The target is a type II toxin-antitoxin system RelE/ParE family toxin from Lentisphaera, or possibly one domain of it.

Target sequence: MSNSYKLSNKATQDLIDIMNYTLEEWGSTQVEVYTEQLEHRLQSTSTFPDIGRKHPMLPSHIYYIAEGKHYIFYKKTKTGIEVLRLLHHSVDFIARLSDKL

Starting minibinder sequence: SELERRIREKLRRILEAVVARGGTRREAVRAAGAYLDRIVSDVPGPITVRSLLAFFLPLDEAERRARERARRQ

Predicted structure:
Amino acid sequence: MSNSYKLSNKATQDLIDIMNYTLEEWGSTQVEVYTEQLEHRLQSTSTFPDIGRKHPMLPSHIYYIAEGKHYIFYKKTKTGIEVLRLLHHSVDFIARLSDKL
Amino acid sequence: SELERRIREKLRRILEAVVARGGTRREAVRAAGAYLDRIVSDVPGPITVRSLLAFFLPLDEAERRARERARRQ
Repeated sequence: MSNSYKLSNKATQDLIDIMNYTLEEWGSTQVEVYTEQLEHRLQSTSTFPDIGRKHPMLPSHIYYIAEGKHYIFYKKTKTGIEVLRLLHHSVDFIARLSDKL
Repeated sequence: SELERRIREKLRRILEAVVARGGTRREAVRAAGAYLDRIVSDVPGPITVRSLLAFFLPLDEAERRARERARRQ
């Protein structure tokens, strides 16, 4: 099946930071485990894009869902989803996402 | 792909350079991450989670091999 998700440039940078941190702290095995979980989550979310939640302080087209210690922020597309950001659950994502505007 | 192969080769060289000058694992991993951050903004095509994993997965082994090589000097 084609595709189902794509990463925005910011989401790709978020993911590189996550992988770098994970490799630095816990090694390549943990990077593999976490990114496989993330891949699975993104594929299933692109199949069922409505499974995500909305937040009243974010624009109505933005959905989010949790995986591990991160929130995945995405919008729906004709082919699935576009991932906008991957932010650690301790981050004030209202401030962070508003700052991008 | 050819782009992916070139990226993996550059990552290996970055790790080897950090190790050769006595750098720590933390420094080597951070240098690799900084390179990836730079090229992602310049690459025209889409990047997937799995393609990024392919760049990170072998870094521990590459660092280990670089340290073994440095020891033989």

All structures and outcomes here are computed, so every statement about binding is a prediction and none is a measurement.

## Variant 1: F56L/L57V

Both mutations fall in the binder's third helix, where F56 rests against target M19 and N20, and L57 against target E32. The variant comes out behind the starting design in the prediction. It cannot be placed reliably on the target. Both side chains shrink, so lost hydrophobic coverage is a plausible cause.

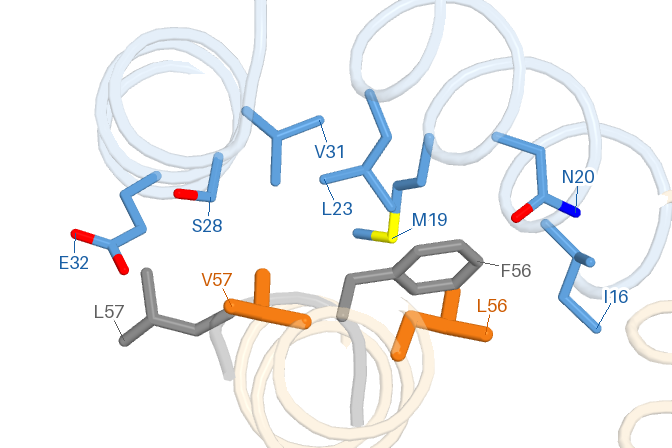
F56L/L57V near target M19, N20 and E32, with old side chains in gray, new ones in orange and target residues in blue. The close-ups each come from a single predicted structure, whose polar contacts are dashed; the discussion ignores those that don't recur across predictions.

## Variant 2: R50Q/L52R

In the same helix, R50 forms a salt bridge with target E36, and L52 nestles against target L15, I16 and M19. The prediction puts this variant far behind, with no dependable binding mode. Glutamine gives up an ion pair while arginine brings charge to a hydrophobic patch, and either could be costly.

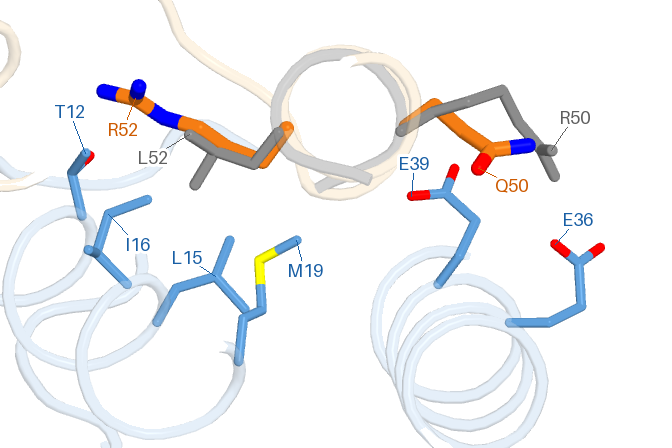
R50Q/L52R beside target L15, I16, M19 and E36.

## Variant 3: D37N/F56R

D37, in the binder's second helix, lies near the like charge of target D17, while F56 covers target M19 and N20. This pair also comes out far behind in the prediction, and its placement is uncertain. Any relief from charge repulsion may be outweighed by trading the aromatic ring for a charged group.

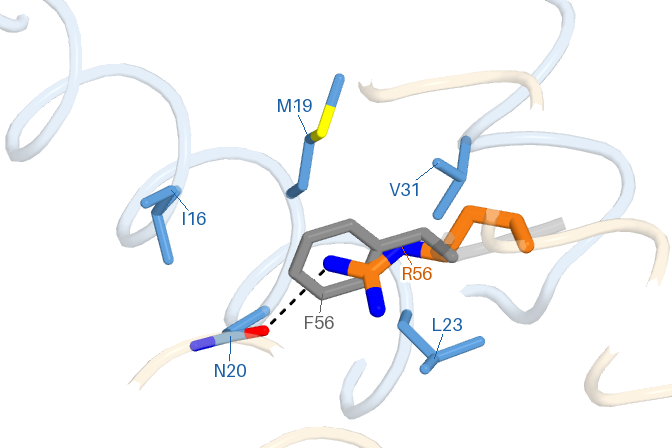
F56R near target I16, M19, N20 and L23.

## Variant 4: S51A

S51 sits in the third helix and has no lasting contact with the target. Alanine here comes out behind in the prediction, leaving the complex poorly defined. The contacts do not explain the loss.

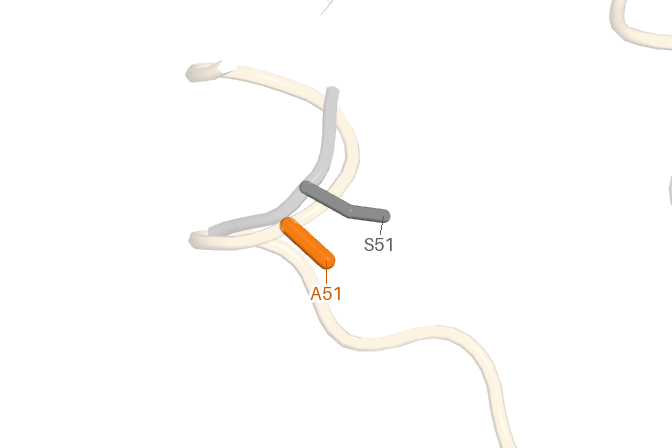
S51A, with no target residue near enough to be drawn.

## Variant 5: F56K/D60N

F56 lies over target M19 and N20, and D60, a turn further along, meets target L23 and S28. In the prediction the variant falls far behind. No trustworthy pose emerges. Lysine is probably a poor substitute for a ring lying on methionine, although D60N may contribute. The starting design remains the current lead.

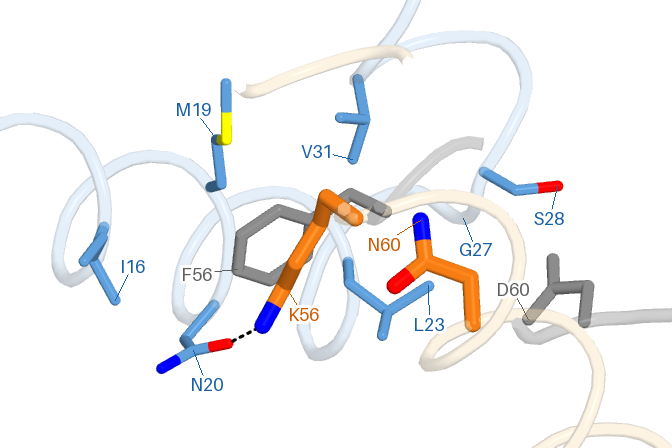
F56K/D60N near target M19, N20, L23 and S28.

## Variant 6: V29I/L53T

V29, in the second helix, touches target N20 and L23. L53, in the third, spans target V31, E32, T35 and E36. The variant comes out far ahead in the prediction and becomes the current lead.

I29 leans on target L23, and T53 confines itself to target T35, making a hydrogen bond. Elsewhere, binder R25 gains a hydrogen bond to the backbone of target E24, V49 reaches target L38, and L57 reaches target S28. The larger isoleucine or the new polar contact may seat the helices better, but their effects cannot be separated.

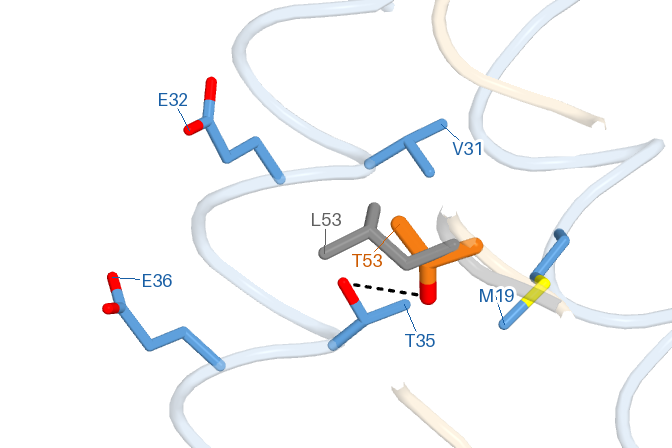
L53T beside target V31, E32, T35 and E36.

## Variant 7: R26E/V49I

R26, in the second helix, pairs with target E24. V49, in the third, fits among target Y5, L15, T35, L38 and E39, and its backbone hydrogen-bonds to Y5. The prediction leaves this variant far behind the current lead, without a reliable pose. Glutamate would repel target E24, and isoleucine may crowd a site that valine already fills.

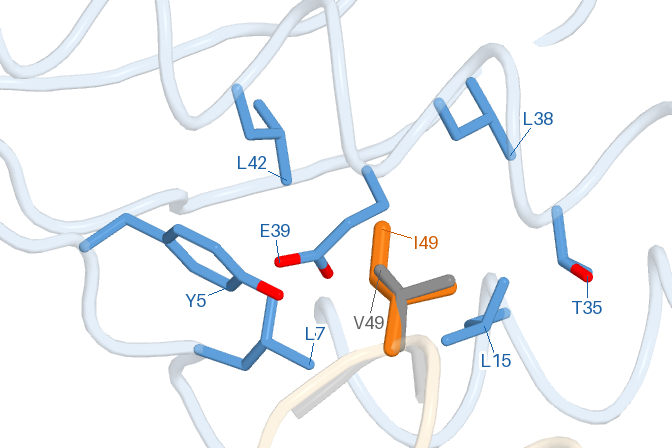
V49I among target Y5, L15, T35, L38 and E39.

## Variant 8: R50N/F56S

In the current lead, R50 makes a salt bridge with target E39, and F56 covers target I16, M19 and N20. The variant comes out far behind in the prediction, and how it would dock is unclear. It removes both an ion pair and a broad nonpolar surface. Different replacements for F56 have now all accompanied losses, which suggests that the ring matters, though each came with a second mutation.

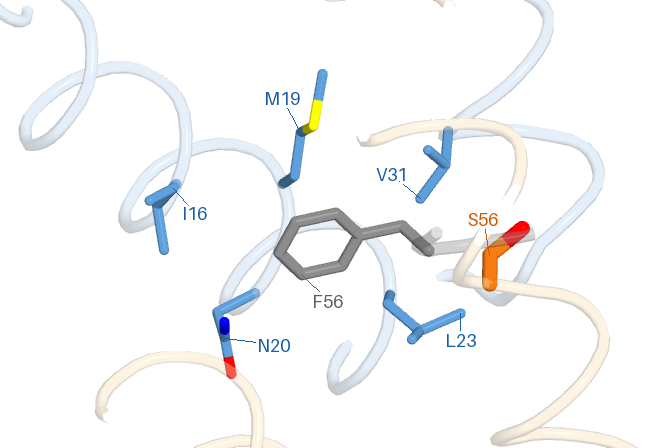
F56S near target I16, M19 and N20, with the variant laid onto the earlier design's pose.

## Variant 9: T48I

T48, early in the third helix, contacts Y5 on a strand of the target. Isoleucine comes out ahead in the prediction, and this variant takes over as the current lead.

I48 settles against target L7, and the binder shifts. L36 now meets target T12, and D37 hydrogen-bonds to target N9 through both backbone and side chain. In exchange, R25 loses its hydrogen bonds to the target backbone at L23 and E24, and R26 loses its salt bridge with target E24. A fully nonpolar side chain probably suits the leucine better than threonine does, and the new seating appears worth the polar contacts it costs.

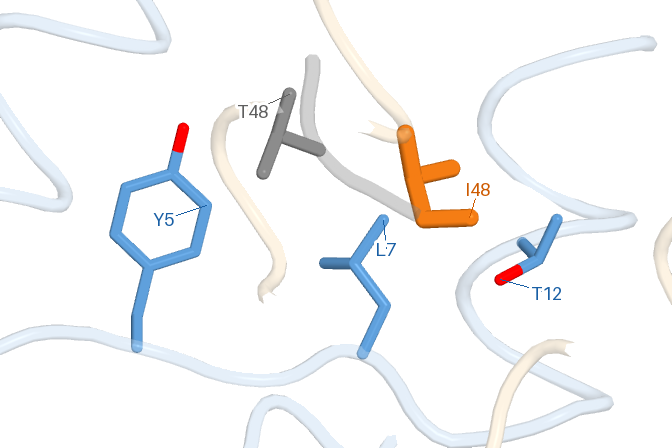
T48I near target Y5, L7 and T12.

## Variant 10: T53L/P58A

T53 hydrogen-bonds to target T35, whereas P58, later in the third helix, has no persistent partner on the target. Together the mutations come out ahead in the prediction, and both are carried into the current lead.

The restored leucine covers target V31, E32 and T35, while A58 stays out of contact. R25 gains a hydrogen bond to target N20 and lies against target E24, but D60 loses its hold on target S28. Leucine may offer useful coverage in the shifted pose, and replacing proline may steady the helix. Position 53 has now changed in both directions within favorable pairs, so the threonine's hydrogen bond seems dispensable.

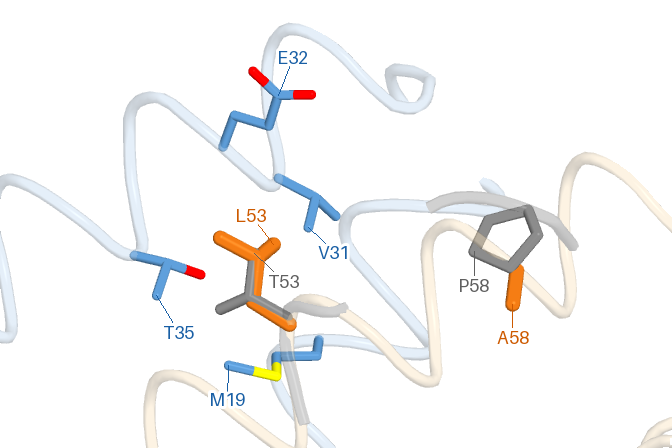
T53L/P58A with target V31, E32 and T35.

## Variant 11: S41D/P46Y

S41, in the second helix, hydrogen-bonds through its backbone to target K6. P46, near the start of the third, rests on target Y5. The variant comes out about level in the prediction and is not kept. D41 and Y46 preserve the same contacts, and a backbone hydrogen bond need not depend on the side chain.

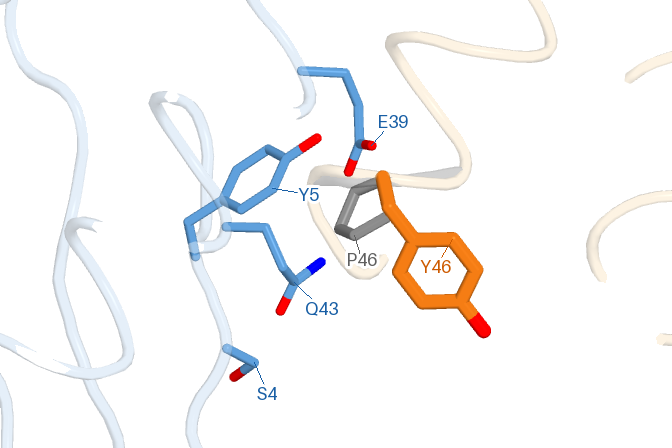
P46Y near target S4, Y5 and E39.

## Variant 12: D37V/L57F

D37 hydrogen-bonds to target N9, and L57 lies along target S28 and E32. The prediction shows little difference, so the current lead stands. V37 touches N9 without hydrogen bonds, F57 keeps leucine's partners, and binder L36 loses target T12. Either these contacts are forgiving or the two mutations offset each other.

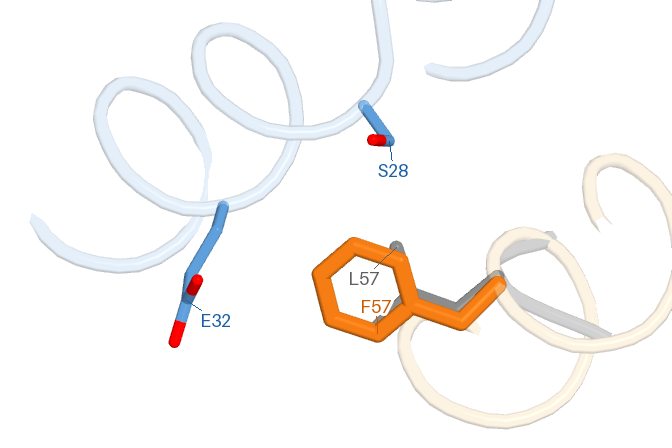
L57F beside target S28 and E32.

## Variant 13: V49R/L52F

V49 now sits against target Y5 and E39, and L52 against target L15, I16 and M19. This variant comes out behind in the prediction.

R49 forms a salt bridge with target E39 and reaches L15, but leaves Y5. F52 retains target I16 and M19 while losing L15. Further off, R25 parts from target E24 and L36 from target T12. The bulkier side chains probably disturb the fit by more than the new ion pair repays.

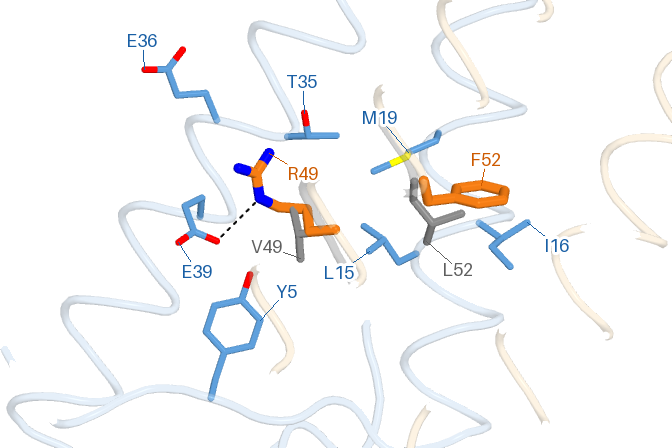
V49R/L52F among target Y5, L15, I16, M19 and E39.

## Variant 14: P46D

The binder's P46 touches target Y5. With aspartate there, the design draws roughly even in the prediction, and the current lead is retained. D46 still meets Y5, as tyrosine did, suggesting that this contact asks little of side-chain chemistry.

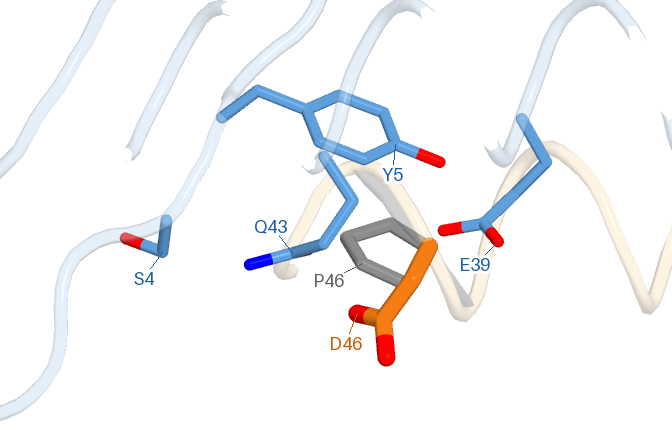
P46D near target Y5, E39 and Q43.

## Variant 15: L52I/L57A

L52 occupies the patch formed by target L15, I16 and M19, and L57 borders target S28 and E32. Neither ahead nor behind in the prediction, the variant is set aside. I52 keeps the whole patch covered. A57 falls out of contact, while binder D60 gains a hydrogen bond to target S28. An aliphatic residue of leucine's size appears sufficient at 52, and bulk at 57 seems optional in this design.

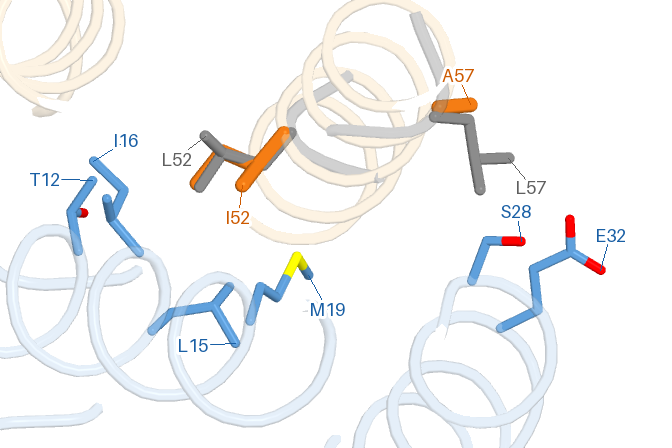
L52I/L57A with target L15, I16, M19, S28 and E32.

## Variant 16: R25H

R25, in the second helix, hydrogen-bonds to target N20 and forms a salt bridge with target E24. Histidine comes out about level in the prediction, leaving the current lead in place. H25 only grazes those residues, and binder D60 picks up a hydrogen bond to target S28. The arginine's contacts may add little, or the gain at D60 may compensate.

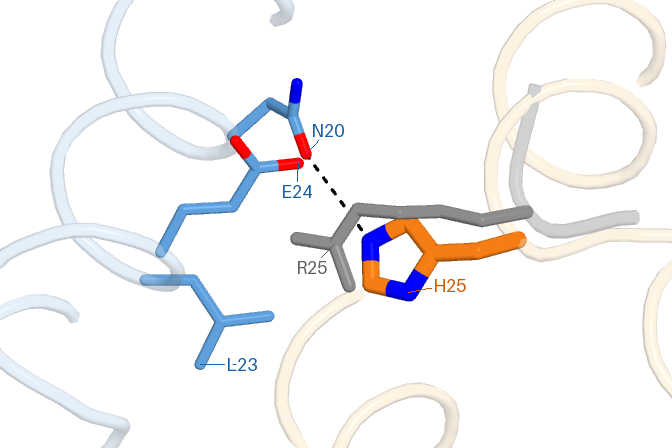
R25H near target N20, L23 and E24.

## Variant 17: R25N/P46R

R25 engages target N20 and E24, and P46 lies against target Y5. The prediction is essentially a tie, and neither mutation is adopted. N25 has no lasting contact, while R46 touches target Y5 and E39. Binder D60 meets target S28, and L57 loses target E32. Both mutated positions again appear tolerant.

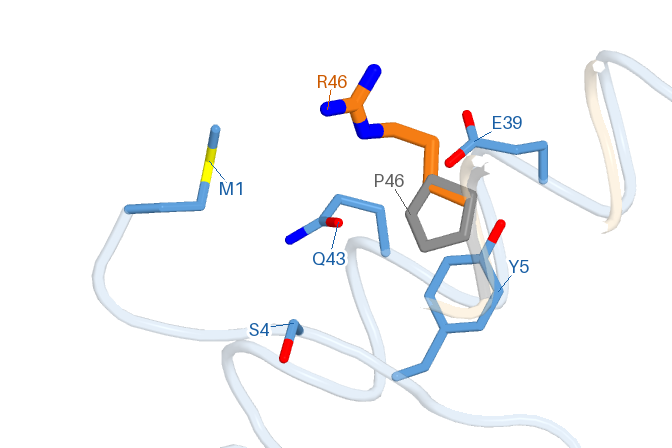
P46R near target Y5, E39 and Q43.

## The final design

The best design overall is variant 10, which carries V29I, T48I and P58A, with position 53 returned to leucine. It comes out far ahead of the starting design in the prediction, and its interface is modelled with confidence.

Final sequence: SELERRIREKLRRILEAVVARGGTRREAIRAAGAYLDRIVSDVPGPIIVRSLLAFFLALDEAERRARERARRQ

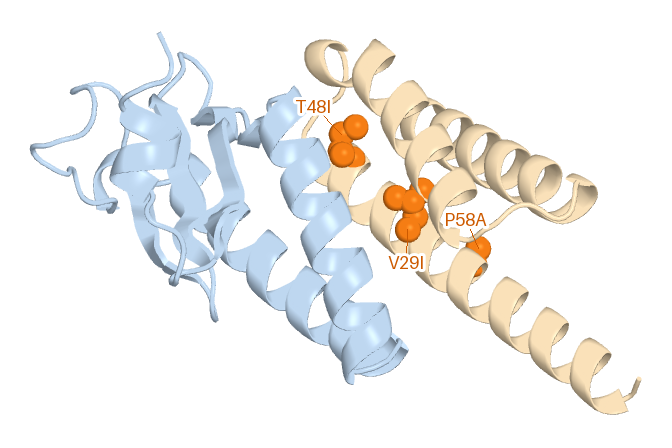
The final complex, with the target in pale blue, the binder in pale orange and side chains that differ from the start as orange spheres.

## What the target wants from a binder

The predictions favor a hydrophobic face on the binder's third helix. Position 52 takes leucine or isoleucine against target L15, I16 and M19, and F56 covers target I16, M19, N20 and L23. A compact valine at 49 fits beside target Y5 and E39. Isoleucine at 48, against target L7, has the most direct support, because it improved the prediction on its own. L53 lies across target V31, E32 and T35, though threonine also served. I29, beside target N20, and the noncontacting A58 each arrived in a favorable pair.

Backbone hydrogen bonds from binder S41 and G45 to target K6 and Y5 hold the modelled binder along the target's strand. Positions 25 and 46 accept varied side chains, as 37, 41 and 57 appear to do in the final design.

The predictions argue against replacing F56, enlarging V49, or putting charge or an aromatic ring at 52, with the caveat that all this evidence comes from paired mutations. S51 is also best kept, for reasons the contacts do not reveal. A new salt bridge is unlikely to improve predicted binding if it comes at the expense of the hydrophobic fit.